# Side-chain changes in a minibinder against a Thermofilum OB domain protein

The target was an OB domain-containing protein from Thermofilum sp., possibly a single domain of it, and the binder had 94 residues. All structures and binding outcomes here are predictions, with no laboratory measurements behind them.

Target sequence: MSVDVGRVHVRLLPREFEKIAVVDRGAVVDFELEIGPLTLKLRRVRVAGALTGVERRGSMVEALLSDGVSSARVRAWNQAADALLGLKQGEFVEVLGNLRVYRGELYVAASVVRRIGSEGFNAYVKLLERDRRVLSALHARKEESGPQPVPTR

Starting design: SVDEFVNDEDDEGLTADDLYDKLKKLQIDLRKKGKTITLDDAKKIVKYLEKKTKDNPNPAKVLLQLLIYVVLSFEVSDDAYDYIWKVIYKLLDQ

Here is the predicted structure of the unmutated complex.
């Protein structure tokens, strides 16, 4: 059974963004992340970290979220941009959105921005670790069943 | 709310996509309110989804996929997570 995460905003850490492969397949671009033997095909994501660097460029706001190791780039418009501008540097934030690439730069196109605090970030990391146990277990069951394409939407 | 989700009167003939849409709406509602899925909530959700997938030709497969969506998309307390994971694990053994 292949793992279909297309409906899920997959939890990521900023340090994982540099490990995301941008795979150009001609008409479409895929985003892939390897976690041990597991390869995740990403589209909807969430990322959490401390807000660093916020820059307004016209109607767009660009921000960086740091996990102390690396930073993830976030770009936002409209209500999500206003939400980013209302936050203080160093605050812990969770962002939900879609992965995009523009001029070789990977970023999250934000649809939701939430202040979560440091305890919220610790909880986020715990949930991420639980996600990975679920995904790993599903992958291991697929390997036992052989190469059966069981992607349902 | 979870109570509104599990007591919805429009519950005949729901496809898997319909159930995903209902769960997405619940997730958005809970996220806006800052609510976490409790153990009692998890039991209600699992019972509801078991009921709504029972007549599907592949009820275990559809239920498994819906529960994976819940554990990966919702904010879930530790005991609620353990409960749902136990159900997922049993489904994987089928």
């Amino acid at each position: 059974m292949s793992v279909d995460v297309g409906r899920v905003h997959v939890r990521l850490l900023p340090r994982e963004f540099e490990k995301i492969a941008v795979v150009d397949r001609g008409a479409v671009v895929d985003f892939e992340l390897e976690i041990g033997p597991l390869t995740l095909k990403l589209r909807r994501v969430r990322v959490a970290g401390a807000l660093t660097g916020v820059e307004r460029r016209g109607s767009m706001v660009e921000a960086l979220l740091s996990d102390g190791v690396s930073s993830a780039r976030v770009r936002a418009w409209n209500q999500a941009a206003d939400a980013l501008l209302g936050l203080k540097q160093g605050e812990f934030v969770e962002v939900l959105g879609n992965l995009r690439v523009y001029r070789g730069e990977l970023y999250v196109a934000a649809s939701v921005v939430r202040r979560i605090g440091s305890e919220g970030f610790n909880a986020y990391v715990k949930l991420l670790e639980r996600d990975r146990r679920v995904l790993s277990a599903l992958h291991a069951r697929k390997e036992e069943s052989g190469p059966q394409p069981v992607p349902t939407r | 709310s979870v109570d509104e989700f599990v007591n919805d009167e429009d519950d005949e003939g729901l496809t898997a996509d319909d159930l995903y849409d209902k769960l997405k709406k619940l997730q958005i509602d809970l996220r806006k309110k800052g609510k976490t899925i409790t153990l009692d909530d998890a039991k209600k959700i699992v019972k509801y989804l078991e009921k709504k997938t029972k007549d599907n030709p592949n009820p275990a497969k559809v239920l498994l996929q819906l529960l994976i969506y819940v554990v990966l998309s919702f904010e879930v307390s530790d005991d609620a997570y353990d409960y749902i994971w136990k159900v997922i694990y049993k489904l994987l053994d089928q």

The starting design sat on the target through three helices and a loop. Its Asp17, Tyr20 and Tyr69 gathered around the target's Arg7, while its Arg31 and Glu75 met Arg114 on a target strand. Binder residues Ile68, Val71, Leu72, Tyr81, Trp85 and Leu92 lined the target helix bearing Val134 and Leu138, flanked by salt bridges from the binder's Asp78 and Asp93.

Each design below was made from the running best, initially this one, and compared with it.

Design 1. Y69D was expected to hurt greatly. Tyr69, in binder helix 4, had rested against the target's Arg7, and the variant could not be placed reliably. Aspartate can pair with arginine, but its charge apparently could not replace the ring's reach and surface.

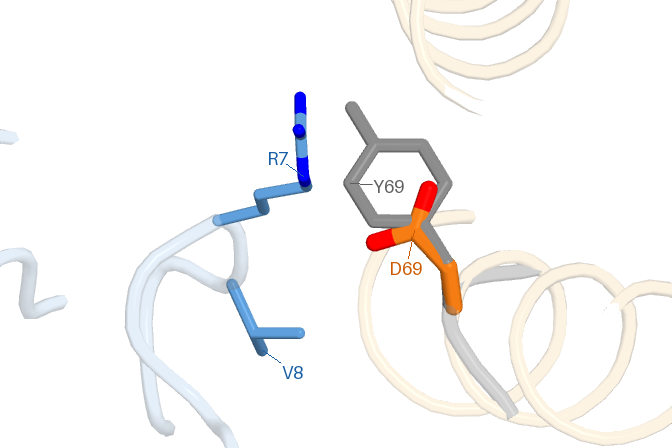
Y69D is shown near target Arg7 and Val8, with the old side chain gray, the new one orange and target residues blue. In every panel, a dashed line is a polar contact in that particular model; the description keeps to bonds found in a majority of the models.

Design 2. With Q65Y+D78Q, predicted binding was weaker. The binder's Gln65 had no steady partner, whereas its Asp78 had paired with target Lys126 and Arg130. Losing that charge was a plausible cause, though the new arrangement was uncertain and neither change was tried alone.

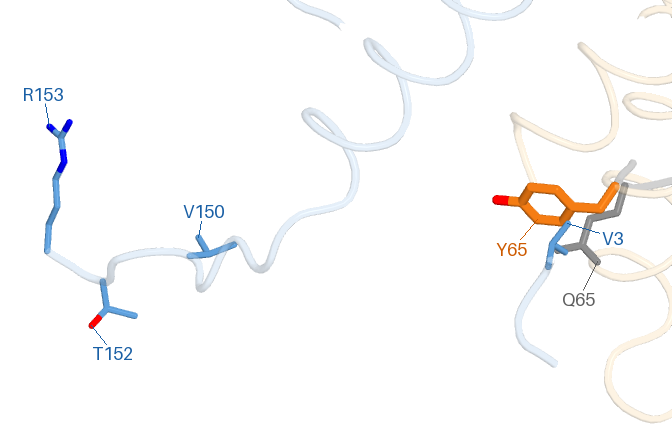
Q65Y is shown with target Val3, Val150, Thr152 and Arg153.

Design 3. Y20W+L64I was expected to reduce affinity. The binder's Tyr20 had lain against target Arg7, and its Leu64 against target Met1. The larger ring or the altered branching may have fitted poorly, but no dependable structure showed which.

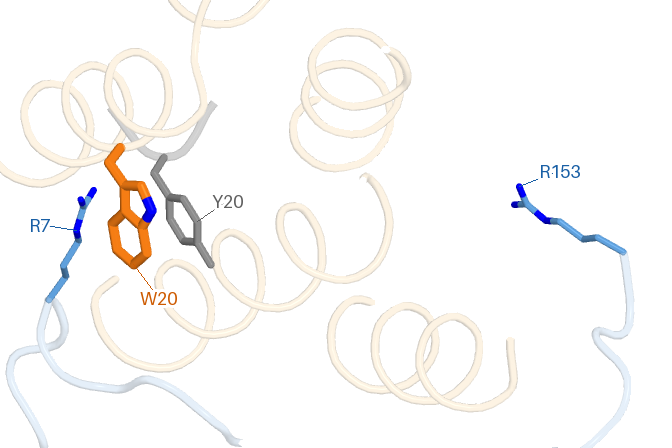
Y20W is shown with target Arg7 and Arg153.

Design 4. D78E+Y81Q gave a predicted loss. Both changes lay in binder helix 5, where Tyr81 had covered target Arg130 and Val134 and hydrogen-bonded to that arginine's backbone. The new contacts were unresolved, but glutamate kept the charge, making the missing ring the likelier cause.

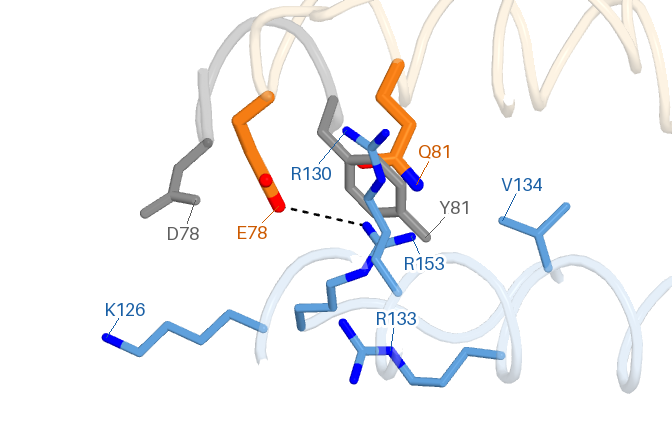
D78E+Y81Q is shown with target Lys126, Arg130, Arg133 and Val134.

Design 5. Y69F+E75Q was expected to be a much weaker binder. It removed a hydroxyl from the ring beside target Arg7 and neutralized the loop residue that had paired with target Arg114. Either could have mattered, and no clear binding mode emerged.

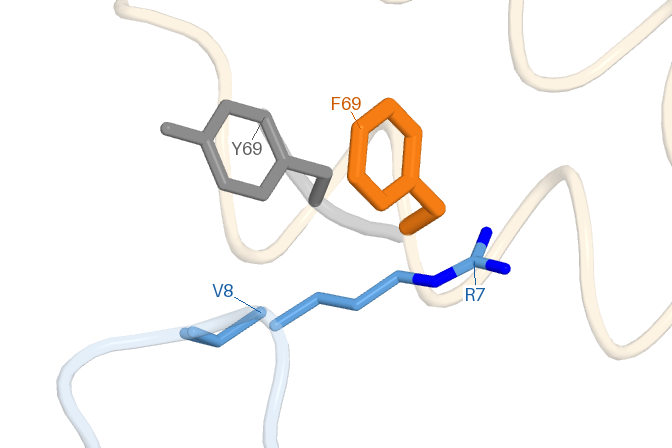
Y69F is shown with target Arg7 and Val8.

Design 6. Y20S brought a large predicted loss. Tyr20, in binder helix 2, had offered target Arg7 a broad face of the kind arginine often stacks on. Serine was probably too small to substitute, and the binder's placement became uncertain.

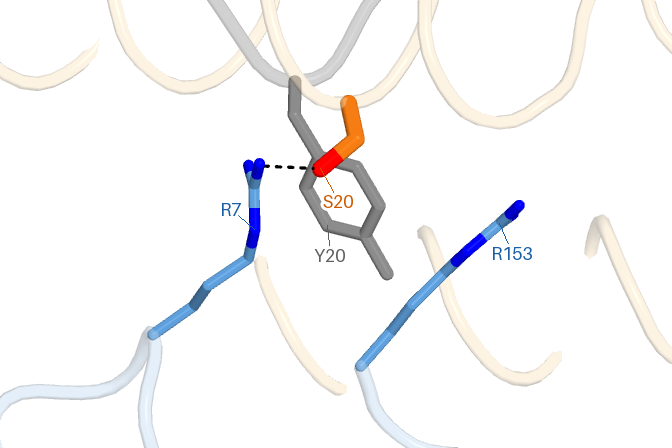
Y20S is shown with target Arg7 and Arg153.

Design 7. V71N was expected to hurt. Val71, in binder helix 4, had made a nonpolar contact with target Val134. The variant's contacts could not be assigned, but burying a polar amide against valine would probably cost hydrogen bonds to water.

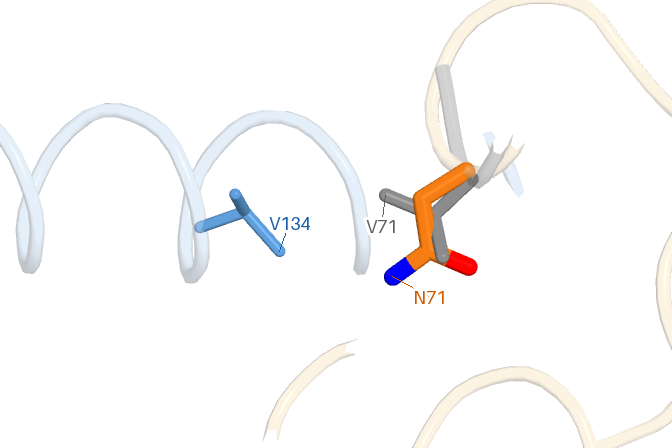
V71N is shown with target Val134.

Design 8. Predicted binding was much weaker for Q65M+E75L. No convincing complex formed in the prediction, and leucine could not keep the salt bridge to target Arg114. Both designs lacking the binder's Glu75 had fared very poorly, suggesting that its charge mattered, although each carried a second change.

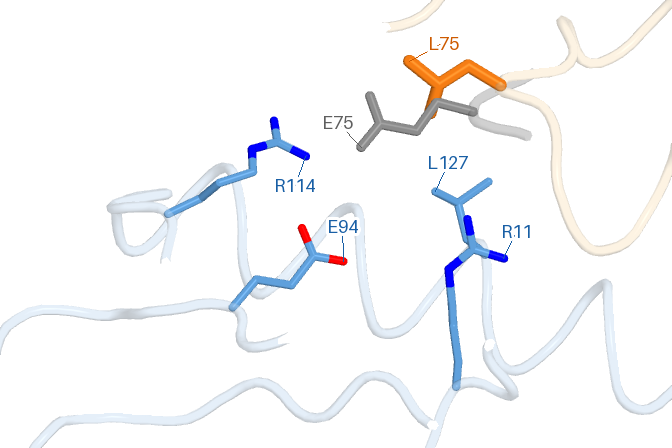
E75L is shown with target Arg11, Glu94, Arg114 and Leu127.

Design 9. D17M+L92F was expected to be a weaker binder. It removed the acid paired with target Arg7 and put a bulkier ring where leucine had met target Leu138 and Arg141. Without a reliable structure, lost charge and crowding both remained possible causes.

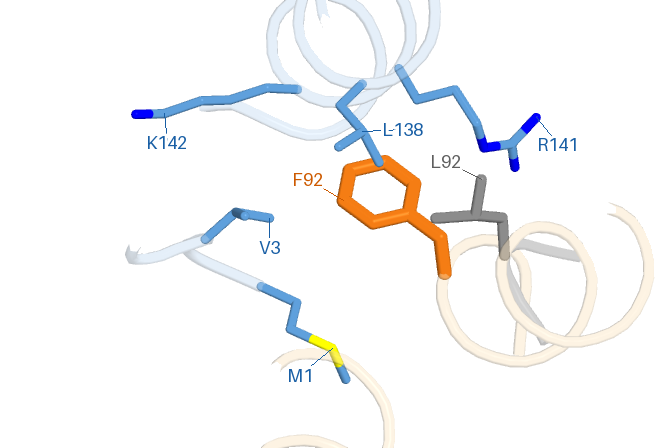
L92F is shown with target Met1, Val3, Leu138 and Arg141.

Design 10. Y81A+L92E was expected to reduce affinity sharply. Alanine removed the ring over target Arg130 and Val134, while glutamate put a charge at the position facing target Leu138. Together they probably eroded helix 5's nonpolar face, though the resulting geometry was unclear.

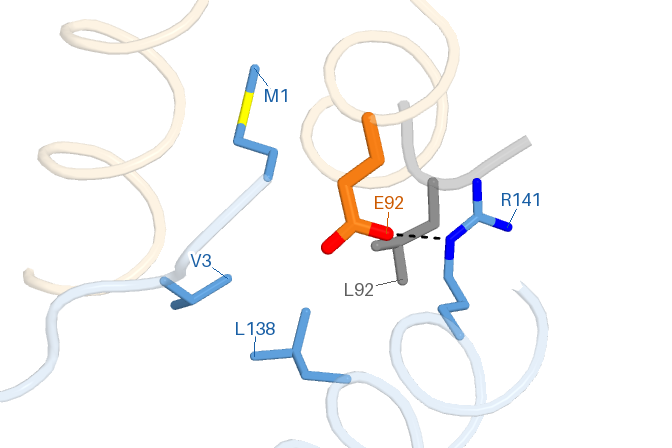
L92E is shown with target Met1, Val3, Leu138 and Arg141.

Design 11. E4D+K61D was expected to be a much stronger binder and became the running best. Neither position, in binder helices 1 and 4, touched the target steadily before or after. Elsewhere, the binder's Ile28 gained contact with target Val112, and its Lys24 and Arg31 approached the like charges of target Arg44 and Arg46. Its Leu72 lost a backbone hydrogen bond to target Arg11, and its Leu92 left target Leu138. These shifts did not explain the gain.

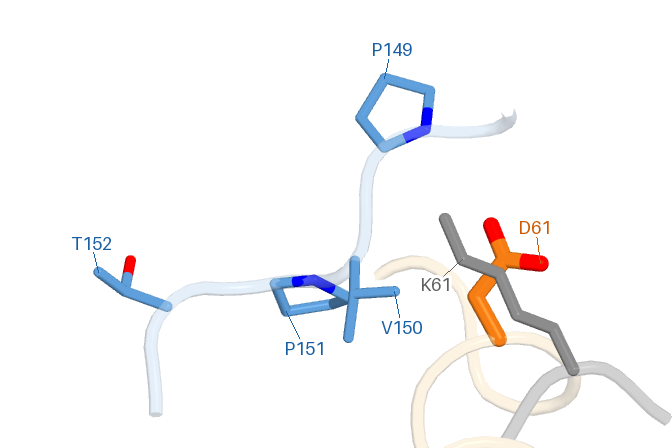
K61D is shown with target Pro149, Val150, Pro151 and Thr152.

Design 12. L72N+D93E produced a large predicted loss. The binder's Leu72 had nestled among target Val8, Asp131, Val134 and Leu135, a mostly nonpolar site ill suited to asparagine. That seemed costlier than lengthening the acid paired with target Arg141, but no trustworthy structure confirmed it.

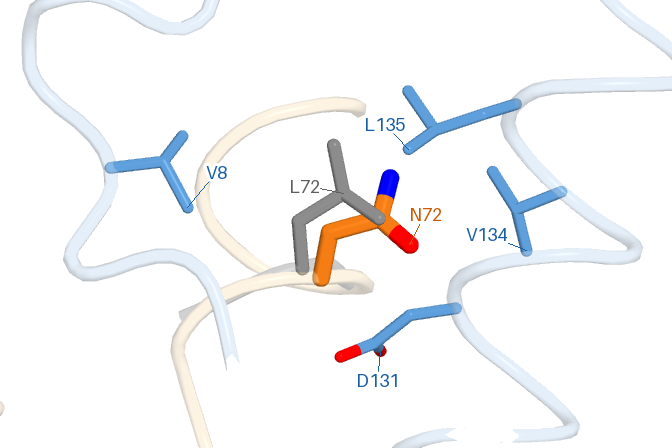
L72N is shown with target Val8, Asp131, Val134 and Leu135.

Design 13. Y20F left predicted binding about the same and was not kept. Phenylalanine lay against target Arg7 as tyrosine had. Set beside the serine result, this suggested that the ring mattered and the hydroxyl was dispensable.

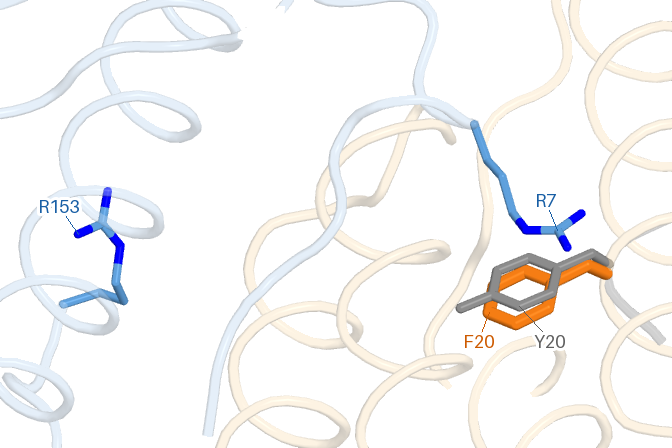
Y20F is shown with target Arg7 and Arg153.

Design 14. S77D+Y81F was expected to enhance affinity, and both changes joined the running best. Binder loop residue 77 still only grazed target Arg130, and the binder's Phe81 kept tyrosine's contacts with target Arg130 and Val134. Its Glu75 gained contact with target Leu127, while its Lys32 lost target Val112. An acid near arginine or a less polar ring over valine may have helped; the two were not separated.

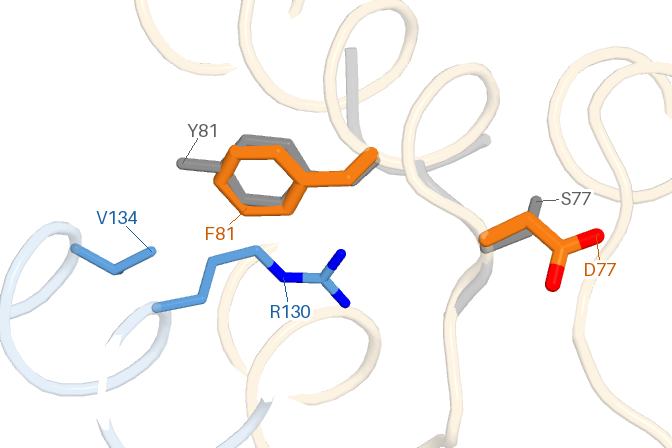
S77D+Y81F is shown with target Arg130 and Val134.

Design 15. D61K was expected to make little difference and was set aside. Neither aspartate nor the restored lysine held a steady target contact. The charge here therefore seemed unimportant, at least in this background, and could not be credited with the gain in design 11.

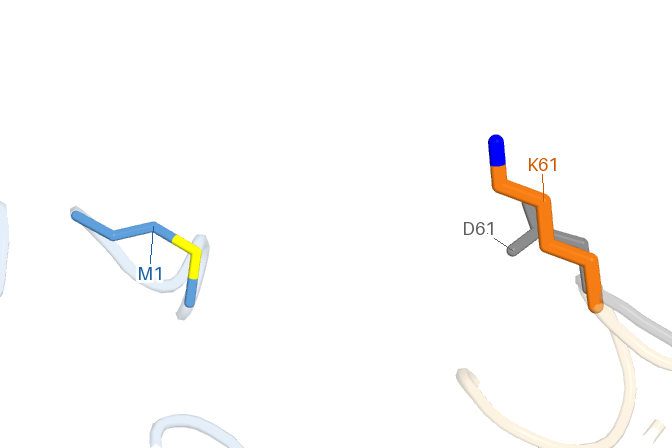
D61K is shown with target Met1.

Design 16. With L64I+W85N, predicted binding was essentially unchanged, and the running best stood. The binder's Ile64 settled against target Met1, which leucine had only brushed, while its Asn85 gave up tryptophan's contacts with target Val134, Ala137 and Leu138. The effects may have cancelled, or both may have been small.

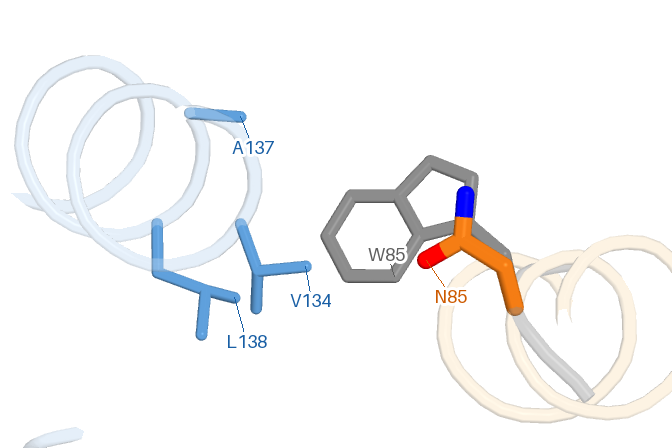
W85N is shown with target Val134, Ala137 and Leu138.

Design 17. D61G was expected to be neutral and was not carried forward. Glycine, like aspartate, found no lasting partner on the target, again suggesting a tolerant position.

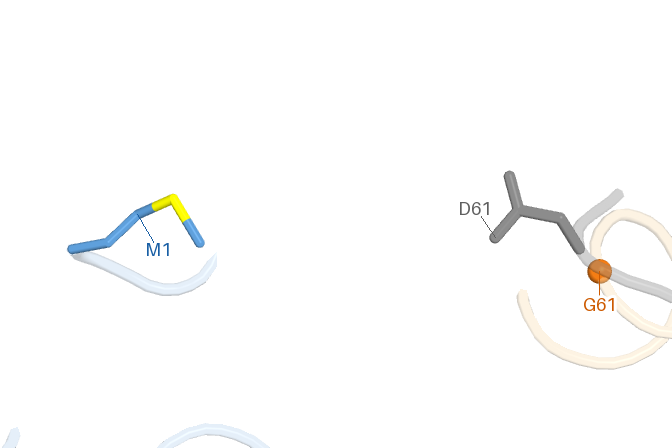
D61G is shown with target Met1.

Design 18. R31F was expected to help and entered the running best. Arg31, in binder helix 2, had leaned on target Arg114. Phenylalanine spread across target Glu94, Leu96, Val112 and Arg114, with a backbone hydrogen bond to the last, and the binder's Lys32 regained target Val112. The ring probably covered nonpolar strand surface while removing a positive charge from an arginine-rich area.

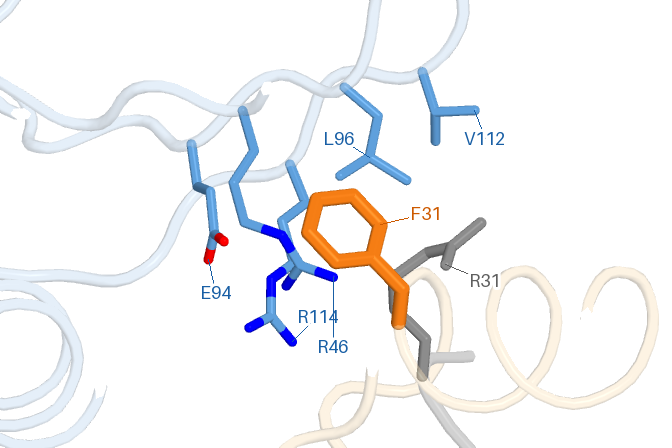
R31F is shown with target Arg46, Glu94, Leu96, Val112 and Arg114.

Design 18 was the best overall. It carried E4D+R31F+K61D+S77D+Y81F, its interface was predicted with confidence, and it was expected to be a much stronger binder than the start.

Final design: SVDDFVNDEDDEGLTADDLYDKLKKLQIDLFKKGKTITLDDAKKIVKYLEKKTKDNPNPADVLLQLLIYVVLSFEVDDDAFDYIWKVIYKLLDQ

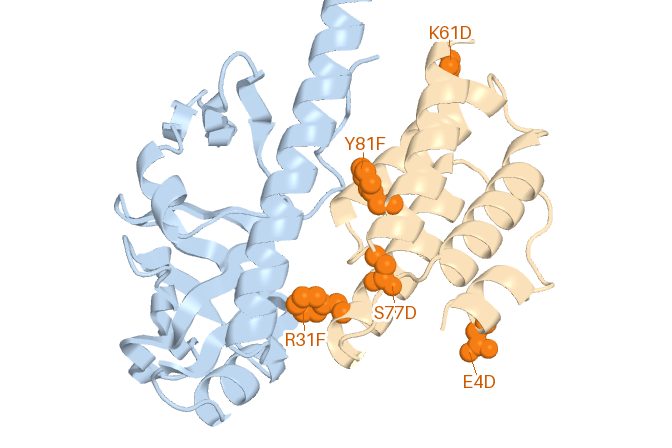
The whole final complex is shown with the target pale blue, the binder pale orange and side chains that differ from the start as orange spheres.

For this target, the predictions favor aromatic rings against its arginines: tyrosine or phenylalanine at binder position 20 and tyrosine at 69 for target Arg7, phenylalanine at 31 for the strand patch around target Arg114, and a ring at 81 for target Arg130. They also favor nonpolar binder residues along the target helix, namely Val71 and, on evidence from paired changes, Leu72 and Leu92. Acids at binder positions 17, 75, 78 and 93 complement target Arg7, Arg114, Arg130 and Arg141 respectively, though none was varied alone. Binder position 61 appears free to vary. The predictions disfavor replacing those rings with small side chains, putting polar groups at binder positions 71 and 72, and neutralizing the salt-bridging acids.